# Mutating an antibody Fv against the hepatocyte growth factor Kringle domain

The target is a Kringle domain of human hepatocyte growth factor: CIQGQGEGYRGTVNTIWNGIPCQRWDSQYPHEHDMTPENFKCKDLRENYCRNPDGSESPWCFTTDPNIRVGYCSQIPNC

The starting Fv, numbered sequentially along each chain, is: VH: QVQLVQSGAEVKKPGASVKVSCKASGYTFIGNSMHWVRQAPGQGLEWMGYILPGPGKTKYNEKFKGKATMTSDTSASTAYMELSSLRSDDTAVYYCARSRLREYILDYWGQGTTVTVSS VL: DIVMTQSPSTLSASVGDRVTITCKASQSIYKDLAWYQQKPGKAPKLLISDASNLKSGVPSRFSGSGSGTEFTLTISSLQPDDFATYFCQQTRSSYITFGQGTKLEIK

A model of the two together, with the target as the first chain:
């Protein structure tokens, strides 16, 4: 569940609001990025789980759709 | 309200170095990138590179490798760019600009620091 | 590197005109394009992200369109405040590249 903007969320939801699966944080395909577990070990960027590592409004991820870079995971319930 | 406040204008002689600062506020400094962009008088925008505050990872435009050194002080929420071995063609306005790592959009810019290199 | 090419380099227009600035990418960038406005003596300001999304506070007379390799910035009815230089930027790669800029001069 989310408290605040979900900066502390550590659950296993791995799809964005419309059901598209998240890209793995340690992958550069389909989207190249720098928000990797190697760069940010303290953000729990495991697998393809939704996280809020950057102070966004809610947890998000890079998506597996090459046309949609990021998406919010707004389906995660509030605590 | 994201703010990027840069250090003041500098006048330098050829061969000197200069260190420009960019103090950030209003957002999470670690977890975003800080970019540096050059604009010579009357010219367009030229990306110089970025730093990831925290990890300290840098990426440079090849043109500026050896010329620019980008660092940060996370406790002060401040990014720095040092230019070495200044030449007259290093005369320009230097901007810092923030990008979220979600996408490479420069959504907030510092006011710019004018560096003038004159003999 | 993704090379961004803007046209025209300079554009002169009158208040009330519709103006269009074109930006071409050397390879497909889908919709990963931003537009910036820079007034003399000021830092650039983000106008549009994702080819067409206006940043909050940007007047609705500004619009962006395009995908793939060709993009346009349109000002539907030019105002005196729109005198500026406009830059496009691909936002797909962390190796950032800008168009060379378009100077919009108001007659």
């Amino acid at each position: 569940c989310i408290q605040g903007q979900g900066e502390g969320y550590r659950g296993t939801v791995n799809t964005i609001w419309n059901g598209i699966p998240c890209q793995r944080w340690d992958s550069q395909y389909p989207h190249e990025h720098d928000m990797t577990p190697e760069n940010f070990k303290c953000k729990d960027l495991r697998e393809n789980y939704c996280r809020n590592p950057d102070g966004s409004e809610s947890p998000w991820c890079f998506t597996t759709d090459p046309n949609i870079r990021v998406g919010y995971c707004s389906q995660i319930p509030n605590c | 309200q994201v703010q990027l406040v840069q250090s003041g204008a500098e006048v330098k002689k050829p061969g000197a170095s200069v260190k420009v600062s960019c103090k950030a506020s209003g957002y999470t400094f670690i977890g975003n990138s800080m970019h540096w962009v050059r604009q010579a008088p009357g010219q367009g925008l030229e990306w110089m590179g970025y730093i990831l505050p925290g990890p300290g990872k840098t990426k440079y435009n090849e043109k500026f490798k050896g010329k620019a050194t980008m660092t940060s002080d996370t406790s002060a929420s401040t990014a720095y760019m040092e230019l070495s071995s200044l030449r007259s063609d290093d005369t320009a306005v230097y901007y810092c600009a923030r990008s979220r790592l979600r996408e490479y959009i420069l959504d907030y810019w510092g006011q710019g620091t004018t560096v003038t290199v004159s003999s | 590197d993704i090379v961004m090419t803007q046209s025209p380099s300079t554009l002169s227009a009158s208040v009330g005109d519709r103006v269009t600035i074109t930006c071409k990418a050397s390879q497909s960038i889908y919709k990963d394009l931003a537009w910036y406005q820079q007034k003399p003596g000021k830092a650039p300001k983000l106008l549009i992200s994702d080819a067409s999304n206006l940043k909050s506070g940007v007047p609705s007379r500004f619009s962006g369109s395009g995908s793939g390799t060709e993009f346009t910035l349109t000002i539907s009815s030019l105002q005196p405040d729109d005198f500026a230089t406009y830059f496009c930027q691909q936002t797909r790669s962390s190796y950032i590249t800008f168009g060379q800029g378009t100077k919009l001069e108001i007659k």

Every structure and outcome described here is computed, so statements about binding are predictions rather than measurements.

## Step 1: heavy L52Y, K57H and R102I

With heavy L52Y, K57H and R102I, the design ranks far worse. Originally, heavy L52 and K57 meet target D34 through packing and a salt bridge, while heavy R102 lies against target D54, W60 and V70 and hydrogen-bonds to S56, Y72 and R69. Losing these polar interactions could be costly, but the mutant cannot be placed reliably on the target, so the cause is unclear. The starting Fv remains the working design.

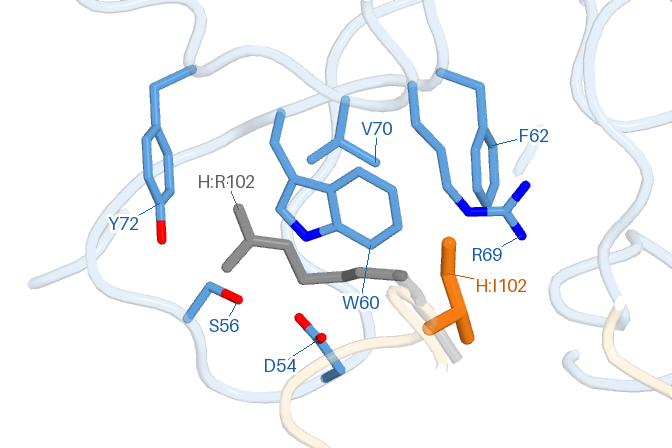
Heavy R102I near target D54, W60 and V70, with the old side chain gray, the new one orange and target residues blue. In every panel, a dashed line is a polar contact in that particular model; the text counts only contacts that most of the models share.

## Step 2: light S93R

Light S93R is predicted to be helpful and is carried forward. The serine has no consistent contact, and the arginine only grazes target E32, though their opposite charges may attract. Elsewhere, light R92 gains a hydrogen bond to the target P30 backbone, light Y30 reaches target P66 and heavy Y104 meets target H33, while heavy I30 leaves target F40. The benefit may therefore be indirect.

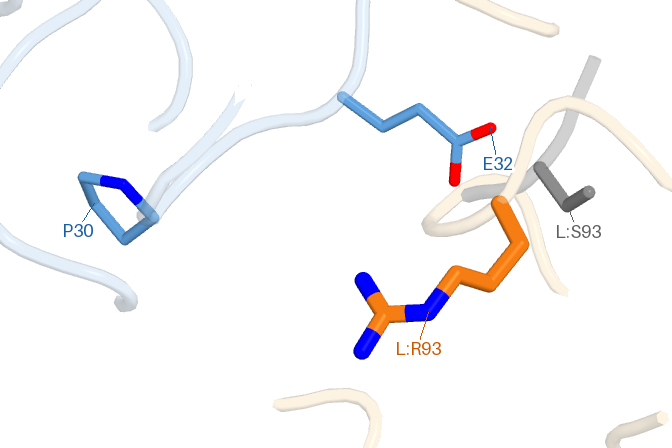
Light S93R beside target P30 and E32.

## Step 3: heavy G31R and R102Y

Heavy G31R and R102Y together rank slightly better and join the working design. Where glycine only brushes target F40, heavy R31 forms a salt bridge with target E7 and rests on D54 and G55. Heavy Y102 gives up arginine's hydrogen bonds to target S56 and Y72, but adds F62 to its packing against W60 and V70. A ring plausibly suits this aromatic patch, although neither mutation can be credited separately.

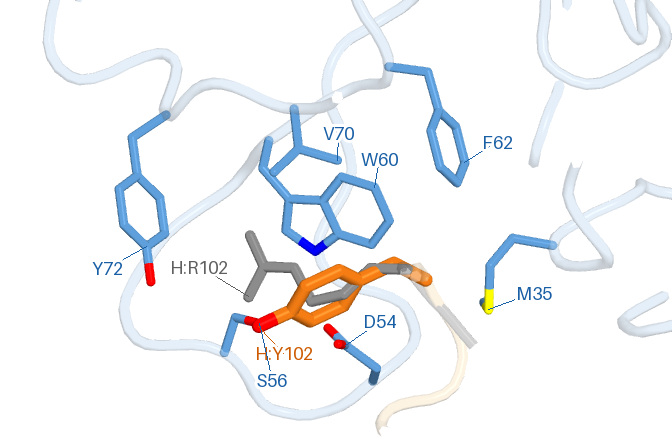
Heavy R102Y among target W60, F62, V70 and Y72.

## Step 4: light S94R

Light S94R leaves the ranking about the same and is not kept. Serine hydrogen-bonds only to target E32, whereas arginine forms salt bridges with E32 and D34 and hydrogen-bonds to Q28 and the H33 backbone. However, heavy K57 loses its own salt bridge to target D34, so one cation may simply be replacing another.

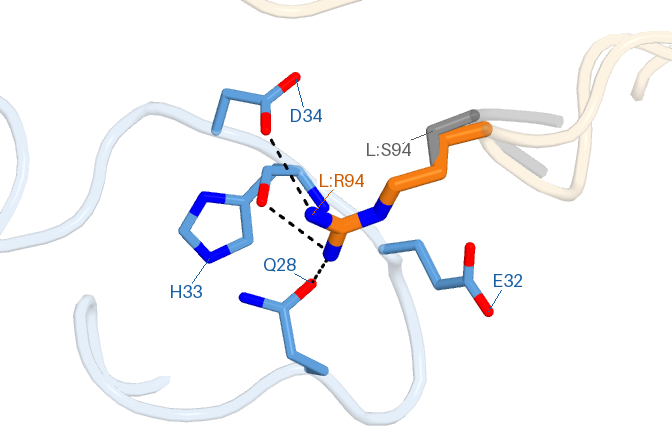
Light S94R with target Q28, E32, H33 and D34.

## Step 5: heavy L52I and L101M

The calculation disfavors heavy L52I with L101M, and both leucines stay. Heavy residue 52 still touches target D34, and heavy residue 101 still sits on target M35 and F40. These unchanged partners do not explain the decline.

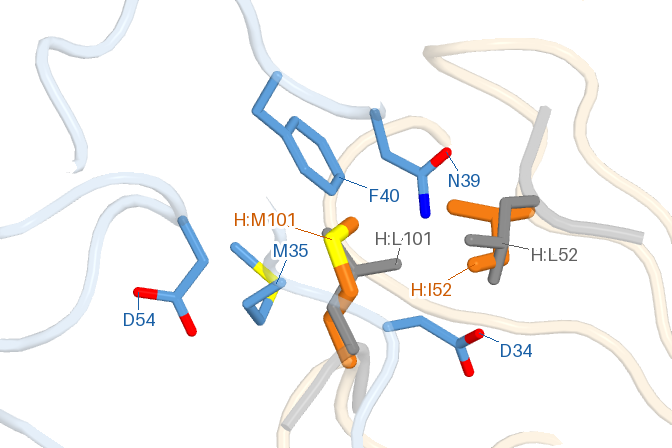
Heavy L101M and L52I near target D34, M35 and F40.

## Step 6: heavy K57L and light S94R

Combining heavy K57L with light S94R is predicted to be harmless but no improvement, so the pair is set aside. Leucine replaces the lysine's salt bridge to target D34 with packing, and light R94 supplies the charge instead. Again, this looks like an even exchange.

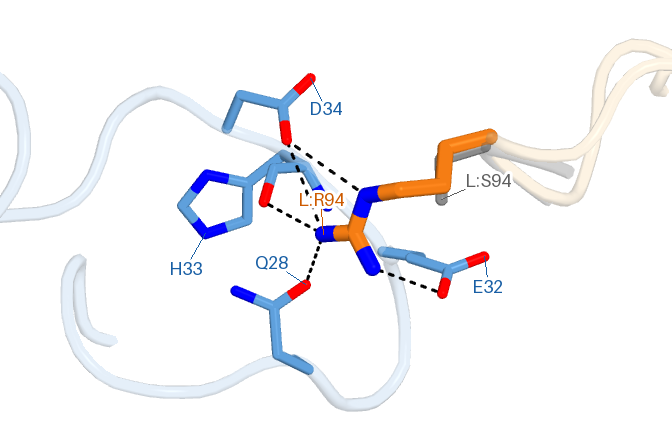
Light S94R facing target Q28, E32 and D34.

## Step 7: heavy Y102Q and light R92F

The predicted effect of heavy Y102Q with light R92F is negative, and both are dropped. Glutamine hydrogen-bonds to target S56 but loses the tyrosine's contact with F62. Phenylalanine cannot donate the hydrogen bonds that light R92 makes to the backbone of target P30 and P66, and it hardly reaches the surface. Either loss could be responsible.

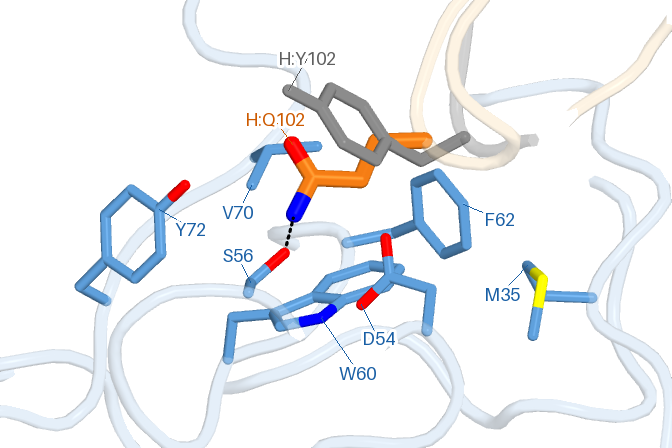
Heavy Y102Q near target S56, W60, F62 and V70.

## Step 8: heavy K57L and L101I

Heavy K57L with L101I ranks worse and is discarded. Isoleucine keeps the packing on target M35 and F40 and adds D54. Heavy L57 gives up the salt bridge to target D34, and unlike in step 6, no light R94 compensates. An unpaired acid is thus a plausible cause, though the isoleucine may contribute.

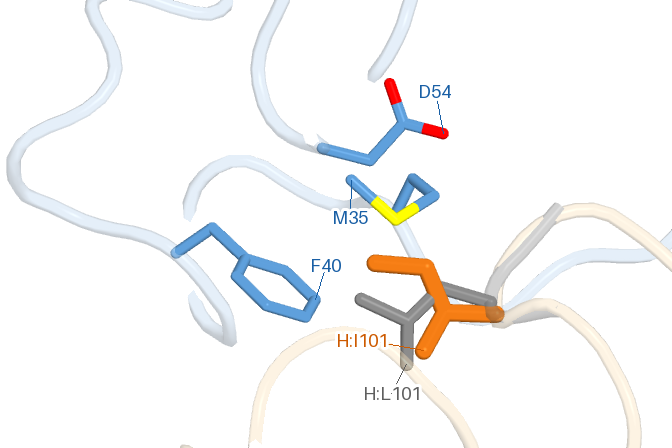
Heavy L101I beside target M35, F40 and D54.

## Step 9: heavy P55I and light S94R

Heavy P55I with light S94R is favored by the calculation, giving a new working design. Heavy residue 55 shifts its packing from target F40 to N39. Light R94 again extends beyond target E32 to Q28, H33 and D34, and heavy R100 gains a salt bridge with target D54. Since light S94R alone is neutral, the gain probably comes from heavy P55I or from the combination.

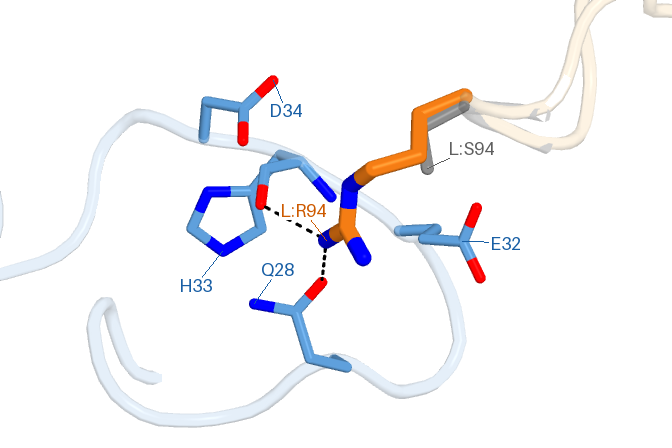
Light S94R alongside target Q28, E32, H33 and D34.

## Step 10: heavy R100K

Heavy R100K has essentially no predicted effect, and arginine stays. Lysine loses the salt bridge to target D54 and finds no lasting replacement, which suggests that this bridge contributes little.

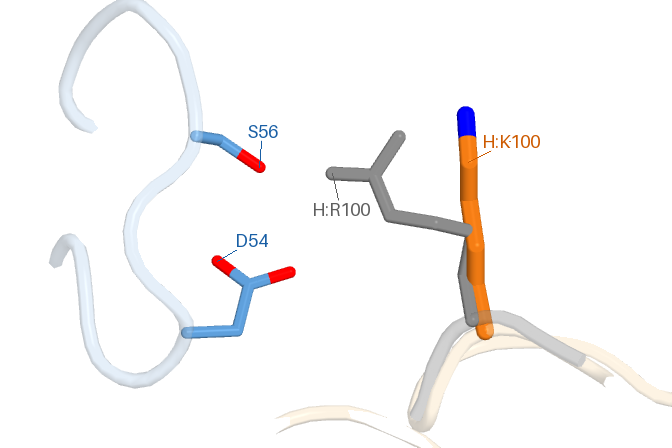
Heavy R100K near target D54 and S56.

## Step 11: light R93N and R94T

Light R93N and R94T are jointly predicted to be harmful, so both arginines remain. The new residues still contact target E32, but the salt bridges to E32 and D34 vanish, as do the hydrogen bonds to Q28 and H33. Short, neutral side chains seem to lack the reach and charge for this acidic loop.

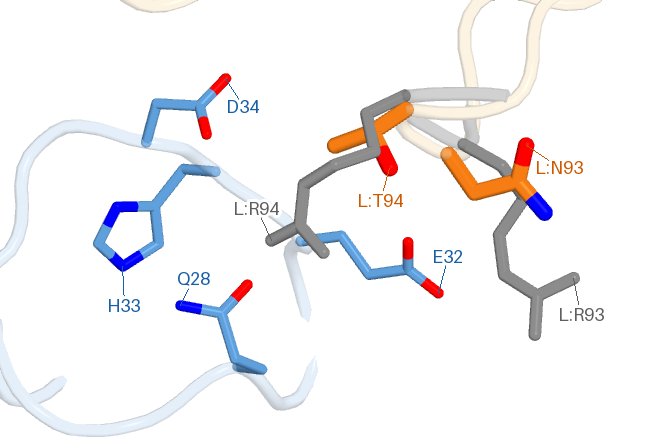
Light R94T and R93N with target Q28, E32, H33 and D34.

## Step 12: heavy L101F and light R93K

Heavy L101F plus light R93K ranks worse and is not adopted. Phenylalanine retains the packing on target M35 and F40, and lysine retains the salt bridge to target E32. Some packing is lost elsewhere, including light R94 against target E32. The larger ring might shift the fit, but the contacts offer no clear explanation.

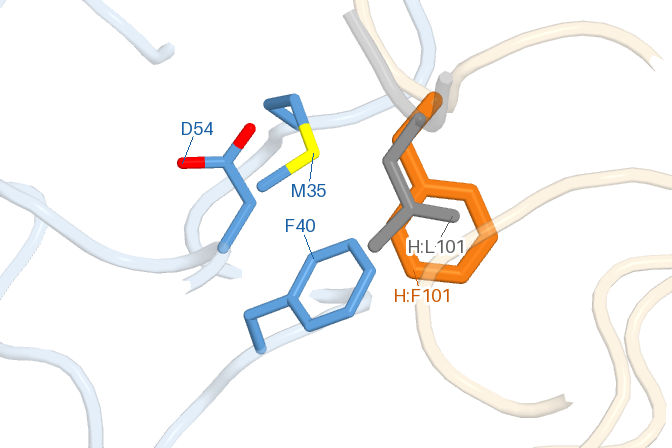
Heavy L101F next to target M35, F40 and D54.

## Step 13: heavy K57L and L101I

On the current working design, heavy K57L with L101I ranks about the same and is left out. The new side chains meet the same partners as in step 8. Now, however, light R94 pairs with target D34, and the lysine being replaced scarcely contacts it. The cost of removing a charge appears to depend on whether another residue covers its role.

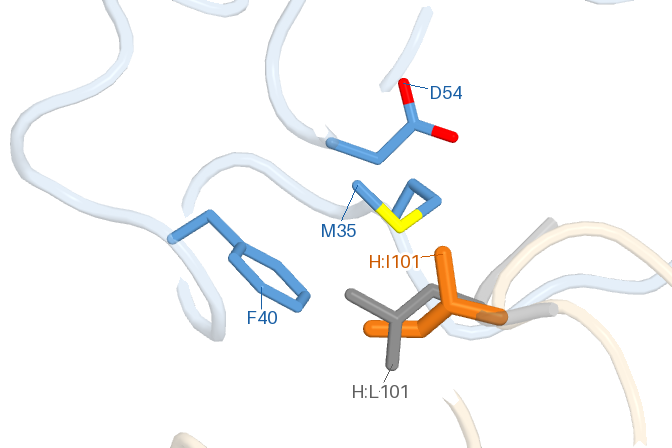
Heavy L101I among target M35, F40 and D54.

## Step 14: heavy L52I and E103S, light K31R

Heavy L52I and E103S with light K31R have a slightly positive predicted effect, and all are kept. Before and after, heavy residue 52 rests on target D34, while heavy residue 103 and light residue 31 only skim target R69 and N67, respectively. The contacts do not account for this small gain.

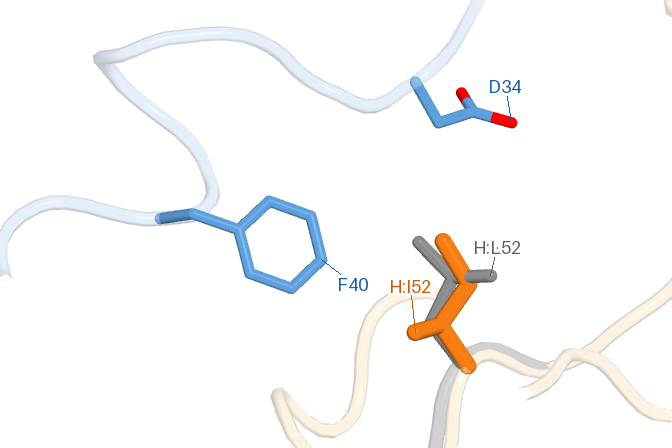
Heavy L52I near target D34 and F40.

## Step 15: heavy G54A

Heavy G54A is predicted to be neutral, and glycine is retained. The added methyl group makes marginal contact with target F40, where glycine has no steady partner. Heavy K57 also regains its salt bridge to target D34, without evident benefit.

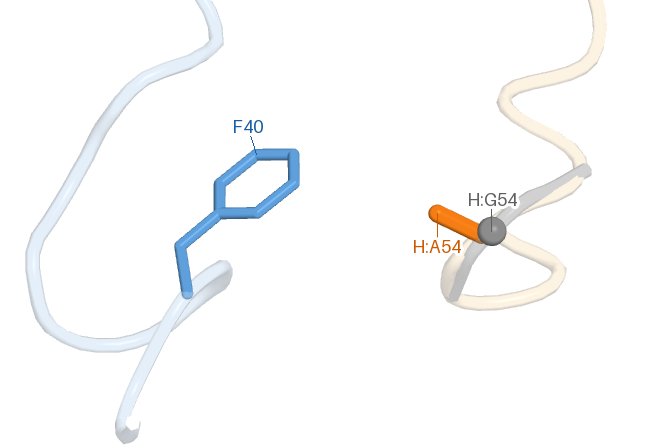
Heavy G54A beside target F40.

## The final design and what the target wants

The best design comes from step 14 and ranks far better than the start, with moderate confidence in its predicted interface. It carries heavy G31R, L52I, P55I, R102Y and E103S, and light K31R, S93R and S94R.

Its sequence is: VH: QVQLVQSGAEVKKPGASVKVSCKASGYTFIRNSMHWVRQAPGQGLEWMGYIIPGIGKTKYNEKFKGKATMTSDTSASTAYMELSSLRSDDTAVYYCARSRLYSYILDYWGQGTTVTVSS VL: DIVMTQSPSTLSASVGDRVTITCKASQSIYRDLAWYQQKPGKAPKLLISDASNLKSGVPSRFSGSGSGTEFTLTISSLQPDDFATYFCQQTRRRYITFGQGTKLEIK

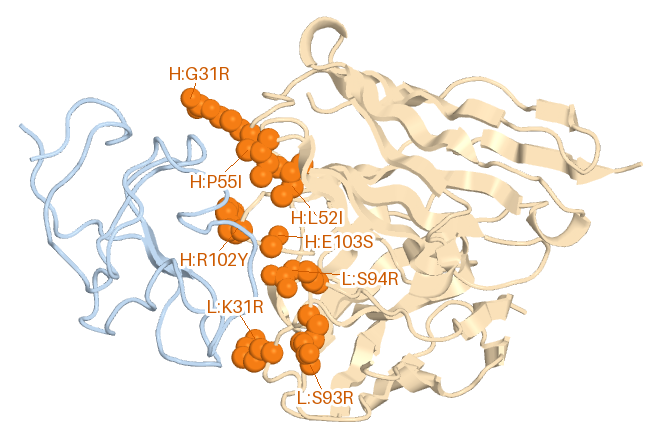
The whole final complex, with the target pale blue, the binder pale orange and side chains that differ from the start as orange spheres.

The predictions favor long, positive side chains facing the target's acidic E32 and D34. Light R93 and R94 fill this role, supported by hydrogen bonds from heavy Y50 and Y104 to target D34 and from light R92 to the target P30 backbone. One cationic partner for target D34 appears sufficient.

For packing, the favored design places heavy Y102 on target W60, F62 and V70, heavy L101 on target M35 and F40, and heavy I55 on target N39 and F40. Heavy R31 adds a salt bridge to target E7.

The calculations argue against leaving target D34 without a positive partner, or making light residues 93 and 94 both short and neutral. Methionine or phenylalanine at heavy 101, isoleucine or glutamine at heavy 102, and phenylalanine at light 92 also deserve caution, although each is disfavored only in combination and is untested alone.